# Design review: a minibinder for a blue copper domain protein

The target was a blue (type 1) copper domain-containing protein from Alphaproteobacteria.

Target sequence: MSCLKILMSTLNGRAIMHTDFNRRQTLVAIAAGMAALGLNVIARPARAGAAAKVSMNDELKFTPATITVHVGDAVEWHNASQLVHTVTADPALAATSSSTQLPAGATPFNSGNLQPGGTFRHIFTTSGTYKYFCIPHEAAGMTGEVVVVA

Starting binder: MRRFKRRVRREFKKAMKEFRRAFKKVAKRLLRRHPRLGRILVRAVIAAMQKAQRSFQRFMRDPRNPNNRQLLQMFLEGGESLLAFMRRMVR

Predicted structure:
Amino acid sequence: MSCLKILMSTLNGRAIMHTDFNRRQTLVAIAAGMAALGLNVIARPARAGAAAKVSMNDELKFTPATITVHVGDAVEWHNASQLVHTVTADPALAATSSSTQLPAGATPFNSGNLQPGGTFRHIFTTSGTYKYFCIPHEAAGMTGEVVVVA
Amino acid sequence: MRRFKRRVRREFKKAMKEFRRAFKKVAKRLLRRHPRLGRILVRAVIAAMQKAQRSFQRFMRDPRNPNNRQLLQMFLEGGESLLAFMRRMVR
């Protein structure tokens, strides 16, 4: 058993439930996105079933690095890599202030660790520019941007 | 709490030592076989070790804050994923 597995077990040993960070965080984000798509009445027509797509790759990049969507649109991130990635827009979790930015009134979000093939969906309800990053790869410059227009 | 912190500190030091040893073995080969990707991943691992150390210190100052534990776990898993990928690229 590797030293990392022992450490992770020790850190989780205080939790009642052994949880998969990536799956748990992904499920919460999907549920919130589903609620915004299905249960929140959005004043403008949303494109049914369509989400703007961003991939995460083995070169530690979000592709495309910048996308523009309208208020009420969803963005879906897909981990097309063999690495663990996150989609994180939360100043409390960034090491460098330039890695993330939220418009006034917007709620921070964090996908958690996304395993290879994992997805994360988020619906943008506040206009402005969102800068986001990958937690483990922030220092390698793994950042992206969503511009949300009315 | 003191006993838990002591155990976590010991295990973190062992995990980082093991990780550094494995990284040194694979980094040379990766840079030779895949120079462009290797430079990206080697830089990422070096940065990840520095951030894991900082994240560890943050966790130890306030281990009851769930954000501190979550952040540390995310860095540790991310680093292991990088190393595992580097090993596959040089097999």

All structures and outcomes here are computed predictions, and none was tested in the laboratory.

## The target's N-terminal helix and the loops around Val84 and Ile135

Step 1 changed the binder's glutamate 18 to lysine and serine 81 to threonine. Once these edits were made, the binder was predicted to grip the target more loosely than the starting design, which remained the incumbent, or best design so far. Glu18 had hydrogen-bonded to the backbone of target Cys3, and Ser81 to that of target Val84. The variant could not be placed reliably, so neither the charge reversal nor the added methyl group could be singled out.

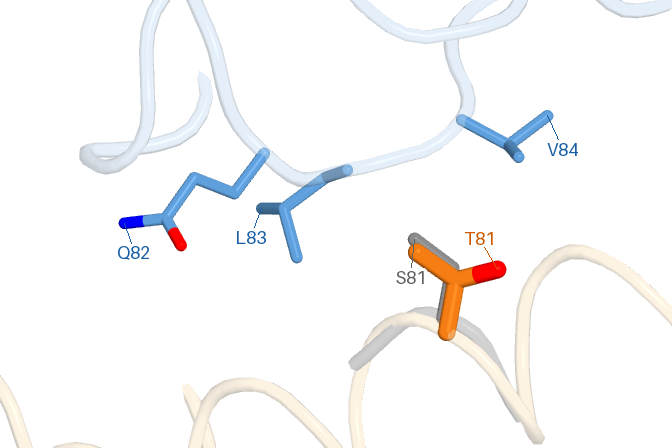
Serine 81 to threonine near target Gln82, Leu83 and Val84, with the old side chain gray, the new one orange and the target's residues blue. These views use one predicted model apiece and draw its polar contacts as dashes; the discussion ignores those that don't recur across predictions.

In step 2, the methionine 74 to alanine substitution greatly enhanced predicted affinity, and the variant became the incumbent. From the binder's third helix, Met74 had reached target Gly112, Asn113 and Ile135, whereas alanine touched only Ile135. Binder Asn67 now met target Leu93 and binder Ser81 met target Leu83, though binder Gln73 left target Leu11. Methionine was probably too bulky here, and removing it may have let the helix settle against the loops.

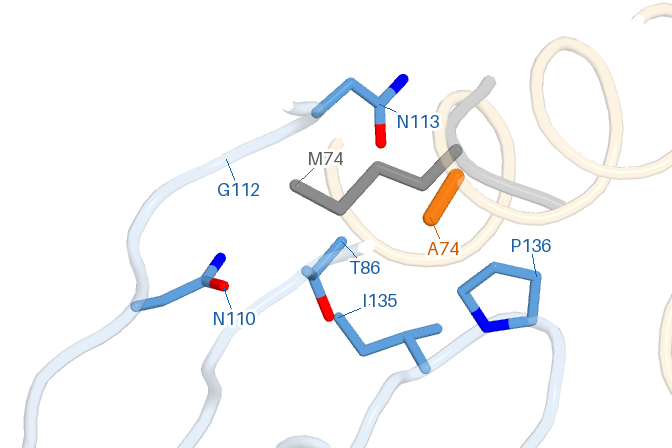
Methionine 74 to alanine among target Gly112, Asn113, Ile135 and Pro136.

With glutamate 11 to arginine and alanine 47 to glycine applied in step 3, predicted binding was maintained, and the incumbent stood. Arg11, in the binder's first helix, lay against target Ile6 and Leu7 as glutamate had, and added a hydrogen bond to target Thr10. Either residue can offer the nonpolar stem of its side chain, which may matter more here than charge. Binder position 47 only grazed target Ala139 before and after.

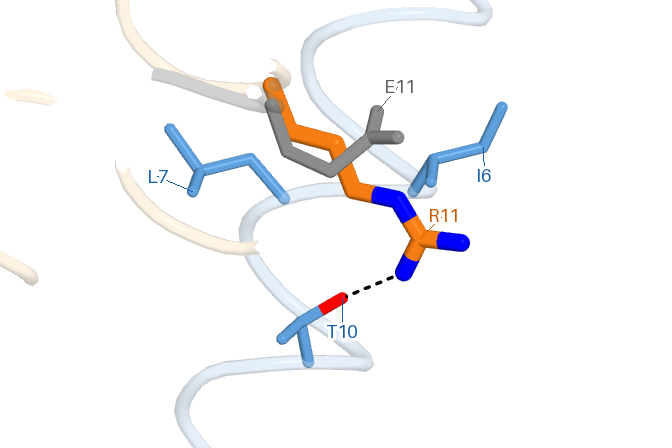
Glutamate 11 to arginine beside target Ile6, Leu7 and Thr10.

Step 4 applied alanine 15 to valine and serine 81 to methionine, yielding a much looser binder in the model, and both were dropped. Val15 added target Leu7 to alanine's contacts with Cys3 and Leu4. Met81 reached target Pro116 but gave up serine's hydrogen bond to the target's Val84 backbone. A long side chain at that close approach was a plausible cause, although the edits were not separated.

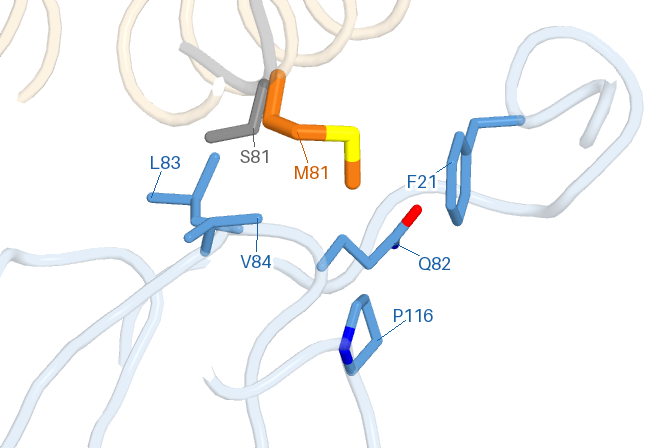
Serine 81 to methionine near target Leu83, Val84 and Pro116, with the old binder laid onto the new pose.

According to the prediction in step 5, glutamate 77 to isoleucine made the binder far worse at holding the target, so glutamate stayed. Glu77, in the third helix, had hydrogen-bonded to target Asn113 and Gln115. Isoleucine still touched target Met8 and Asn113 and added Val84, but its side chain cannot form hydrogen bonds. That loss may have mattered in this particular design, though it did not establish a general need for glutamate.

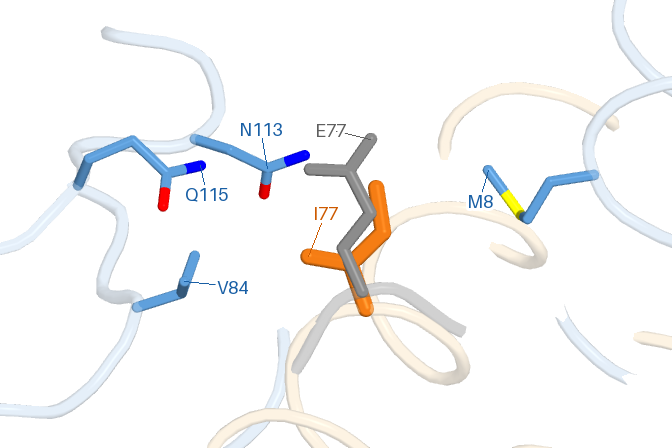
Glutamate 77 to isoleucine among target Met8, Val84, Asn113 and Gln115.

## Around target Leu60, Leu83 and Pro136

In step 6, isoleucine 40 to phenylalanine with leucine 72 to methionine yielded a binder expected to grip just as firmly as the incumbent, which was retained. Phe40, in the second helix, kept target Leu60 and reached Ala140, but binder Leu37 and Leu41 lost their contacts with target Glu59 and Leu60, respectively. Met72 only brushed target Leu11, where leucine had rested. The gains and losses apparently balanced.

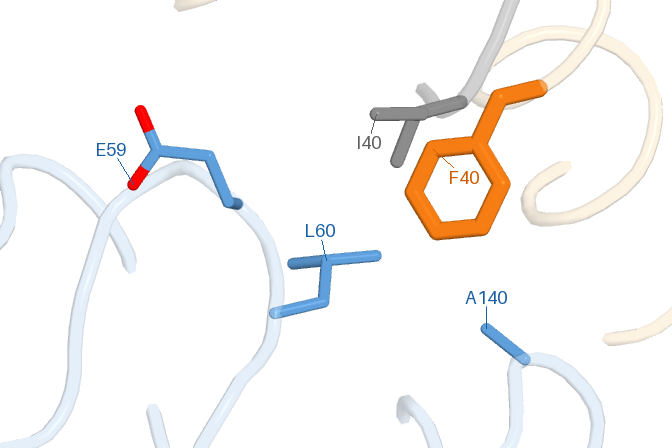
Isoleucine 40 to phenylalanine near target Glu59, Leu60 and Ala140.

Once lysine 14 to glutamate and leucine 82 to arginine were made in step 7, the binder was predicted to grip far more loosely, and the pair was discarded. Lys14 had touched target Cys3, and Leu82 had lain against target Leu83. No dependable arrangement of the new complex emerged. Putting a charge into a leucine-to-leucine contact could be costly, but the reversal at position 14 may also have contributed.

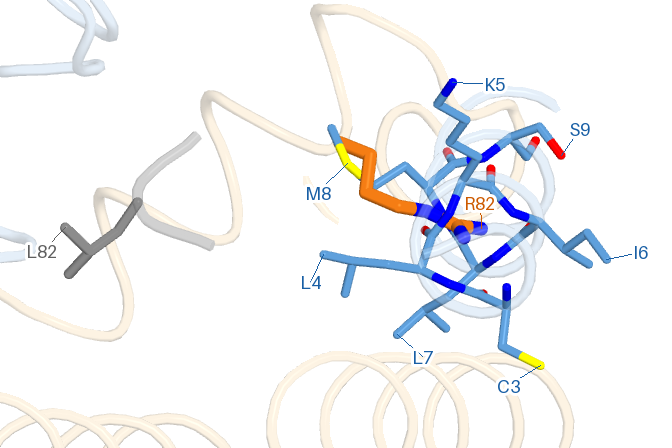
Leucine 82 to arginine, with the variant laid onto the earlier design's pose and target residues Cys3 through Ser9 drawn.

The glycine 78 to serine substitution in step 8 reduced predicted affinity and was not kept. Gly78, in the third helix, had sat just within reach of target Val84 and Pro136. Serine pressed against Pro136 and hydrogen-bonded to target His137, while binder Ser81 lost target Leu83. Even a small side chain seemed to crowd this spot, outweighing the new bond.

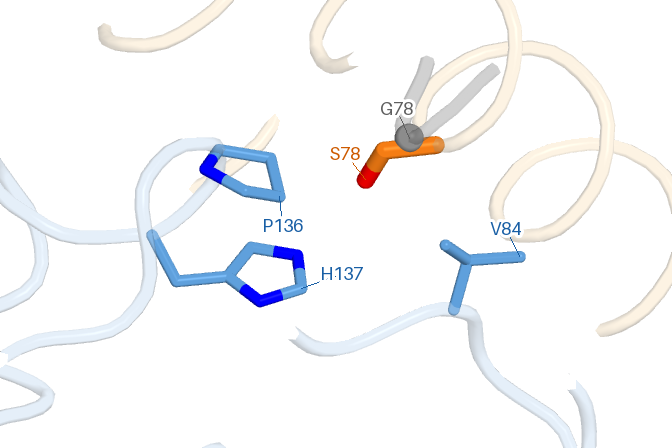
Glycine 78 to serine beside target Val84, Pro136 and His137.

## Target Leu93 and the neighboring loops

With arginine 58 to asparagine and glutamine 70 to isoleucine applied in step 9, predicted binding was enhanced, and both entered the incumbent. Arg58 had only skimmed target Ala92, and asparagine made no consistent contact. At binder position 70, a hydrogen bond to target Asn110 gave way to a nonpolar contact with target Leu93. Covering that leucine was a reasonable explanation, but neither edit was tried alone.

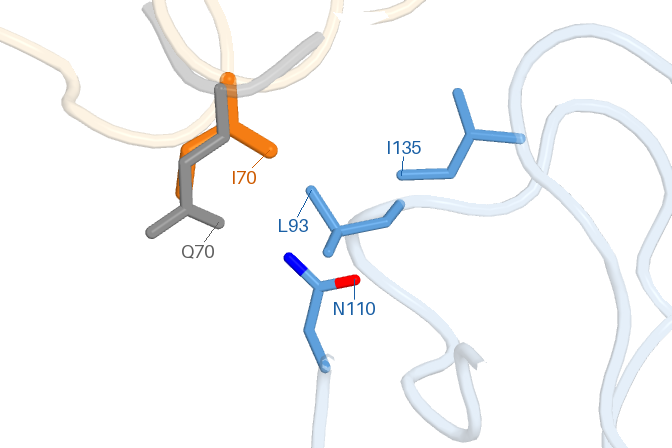
Glutamine 70 to isoleucine near target Leu93, Asn110 and Ile135.

Step 10 applied phenylalanine 75 to tyrosine and glutamate 77 to isoleucine, yielding a binder computed to be equivalent to the incumbent, which stayed. Tyr75 preserved the ring's contacts with target Ile135 and Pro136 and added a hydrogen bond to the Ile135 backbone. Ile77 again lost the bonds to target Asn113 and Gln115, without the penalty of step 5. Tyrosine may have compensated, or the edits from step 9 may have made those bonds dispensable.

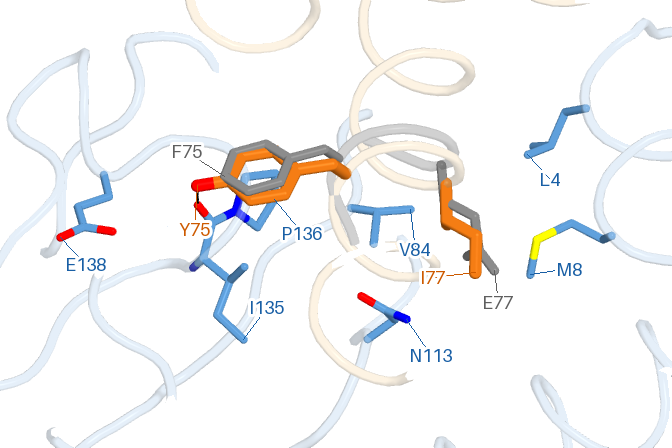
Phenylalanine 75 to tyrosine and glutamate 77 to isoleucine near target Met8, Val84, Asn113, Ile135 and Pro136.

## The target's Leu60 and Gln82 region and its N-terminal helix

According to the prediction in step 11, alanine 44 to tyrosine with phenylalanine 85 to leucine made the binder no better or worse at holding the target, and neither was adopted. Tyr44, in the second helix, made fuller contact with target Leu60 and Ala140 than alanine had, while binder Ile40 lost Leu60. The smaller Leu85 retained target Gln82 and Leu83 but not Asp58. This edge of the interface appeared to tolerate different hydrophobic shapes.

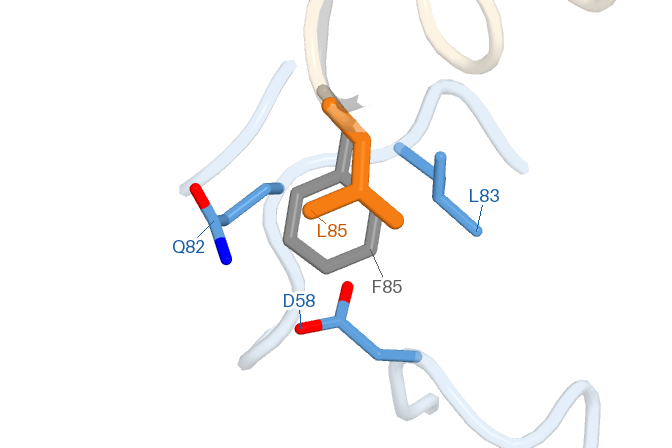
Phenylalanine 85 to leucine beside target Asp58, Gln82 and Leu83.

In step 12, leucine 76 to tryptophan with serine 81 to glutamate yielded a binder modelled to grip far less firmly than the incumbent, which was kept. Leu76 had nestled among target Leu4, Leu7 and Met8; tryptophan touched only Leu4, and the binder moved on the target. Glu81 retained serine's contacts, including the bond to the target's Val84 backbone. The large ring probably fitted poorly, although glutamate's size and charge could have shared the blame.

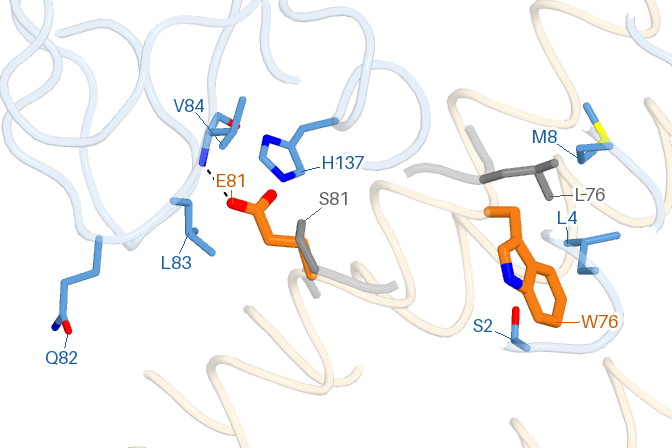
Leucine 76 to tryptophan and serine 81 to glutamate near target Leu4, Met8, Leu83 and Val84.

Once glutamate 18 to aspartate and leucine 72 to methionine were made in step 13, the binder was expected to grip about as tightly as the unchanged incumbent. The shorter Asp18 no longer reliably reached target Cys3, suggesting that this contact contributed little. Met72 rested on target Leu11 as leucine had, consistent with either nonpolar side chain serving there.

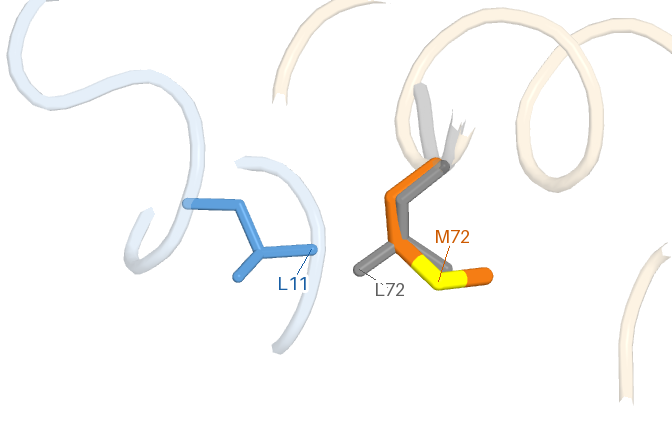
Leucine 72 to methionine against target Leu11.

## Target Pro136, Asn113 and Leu7

In step 14, the alanine 44 to tyrosine and glycine 78 to methionine substitutions sharply reduced predicted affinity and were set aside. Tyr44 touched target Leu60, Met78 pushed against target Pro136, and the binder was displaced, its Phe85 losing target Asp58. Since Tyr44 had been tolerated in step 11 and even serine at position 78 had been unfavorable, crowding by methionine was the likelier cause.

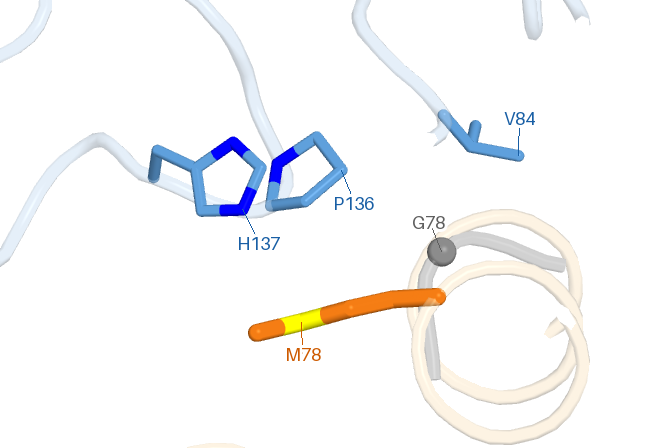
Glycine 78 to methionine beside target Val84, Pro136 and His137.

With alanine 15 to valine and alanine 48 to valine applied in step 15, predicted binding was enhanced, and the variant became the incumbent. Both alanines had been at the limit of contact. Val15 now lay against target Cys3, Leu4 and Leu7, and Val48, in the second helix, against target Pro136. Slightly larger nonpolar groups presumably filled gaps, though their separate shares were unknown. The result also pointed toward Met81 as the trouble in step 4.

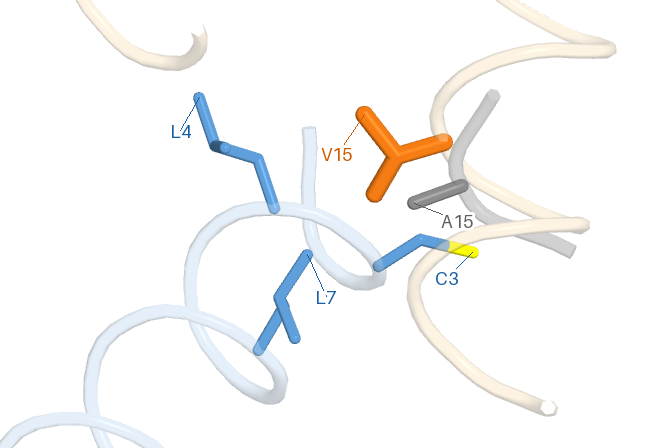
Alanine 15 to valine against target Cys3, Leu4 and Leu7.

Step 16 applied glutamate 77 to leucine, yielding a binder predicted to match the incumbent, so glutamate remained. Leucine stayed against target Met8 and Asn113 but lost Val84 and the hydrogen bonds to Asn113 and Gln115. With no second edit to compensate, those bonds appeared dispensable in this design. The contacts did not explain why step 5 had differed so much.

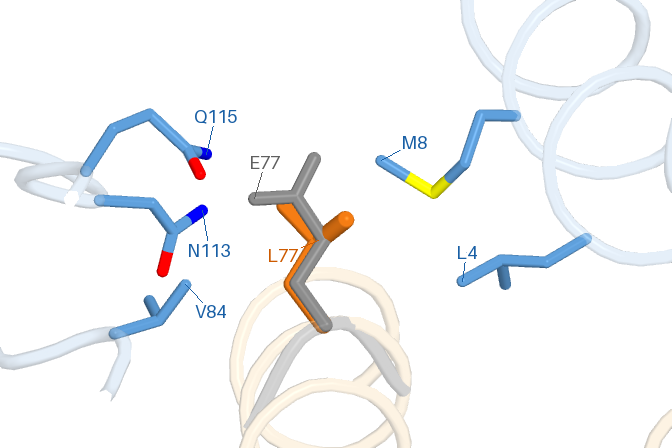
Glutamate 77 to leucine among target Met8, Val84, Asn113 and Gln115.

According to the prediction in step 17, phenylalanine 12 to glutamine left the binder no better or worse at holding the target, and it was not carried forward. The ring had touched target Leu7, whereas glutamine found no lasting partner, and binder Arg7, Val8 and Glu11 also lost contacts with the same target helix. This stretch of the first helix may have contributed little.

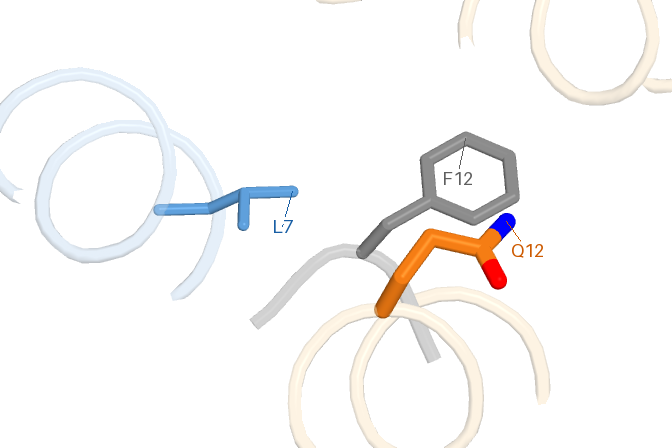
Phenylalanine 12 to glutamine near target Leu7.

## What the target wants from a binder

The best design came from step 15, with a confidently modelled interface and far stronger predicted binding than the start. It carried alanine 15 to valine, alanine 48 to valine, arginine 58 to asparagine, glutamine 70 to isoleucine and methionine 74 to alanine.

Final binder: MRRFKRRVRREFKKVMKEFRRAFKKVAKRLLRRHPRLGRILVRAVIAVMQKAQRSFQNFMRDPRNPNNRILLQAFLEGGESLLAFMRRMVR

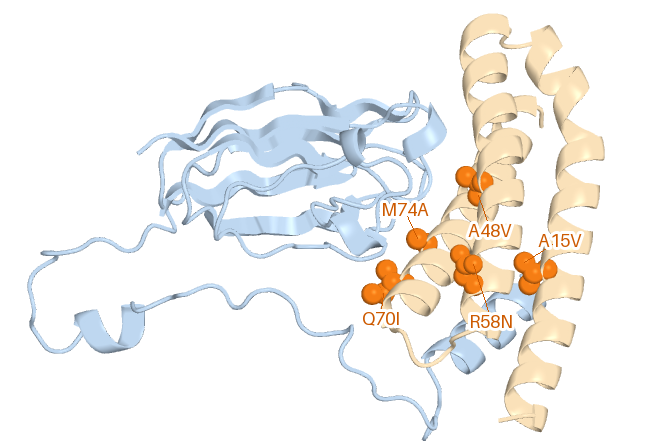
The whole final complex, with the target pale blue, the binder pale orange and the side chains that differ from the start as orange spheres.

The predictions favored a third helix lying close to the target's loops, with very little bulk at binder positions 74 and 78. Alanine 74, facing target Ile135, gave the only gain traceable to a single edit, and glycine suited position 78 beside target Pro136. Serine remained the safest choice at 81, against target Val84, since every larger replacement belonged to an unfavorable pair.

Around these, the predictions favored moderate nonpolar side chains: binder Ile70 on target Leu93, Val48 on target Pro136, Val15 and Leu76 on the target's N-terminal helix, and Leu82 on target Leu83. That evidence came from paired edits, as did the tolerance of either aromatic residue at binder position 75. Binder positions 11, 12, 40, 44, 72 and 85 accepted substitutions, while replacing Glu77 was costly in one setting and neutral in others.

The predictions argued against methionine at 74, any added bulk at 78 and, less certainly, tryptophan at 76 or arginine at 82. Extra hydrogen bonds did not by themselves improve predicted binding; a close fit appeared to matter more.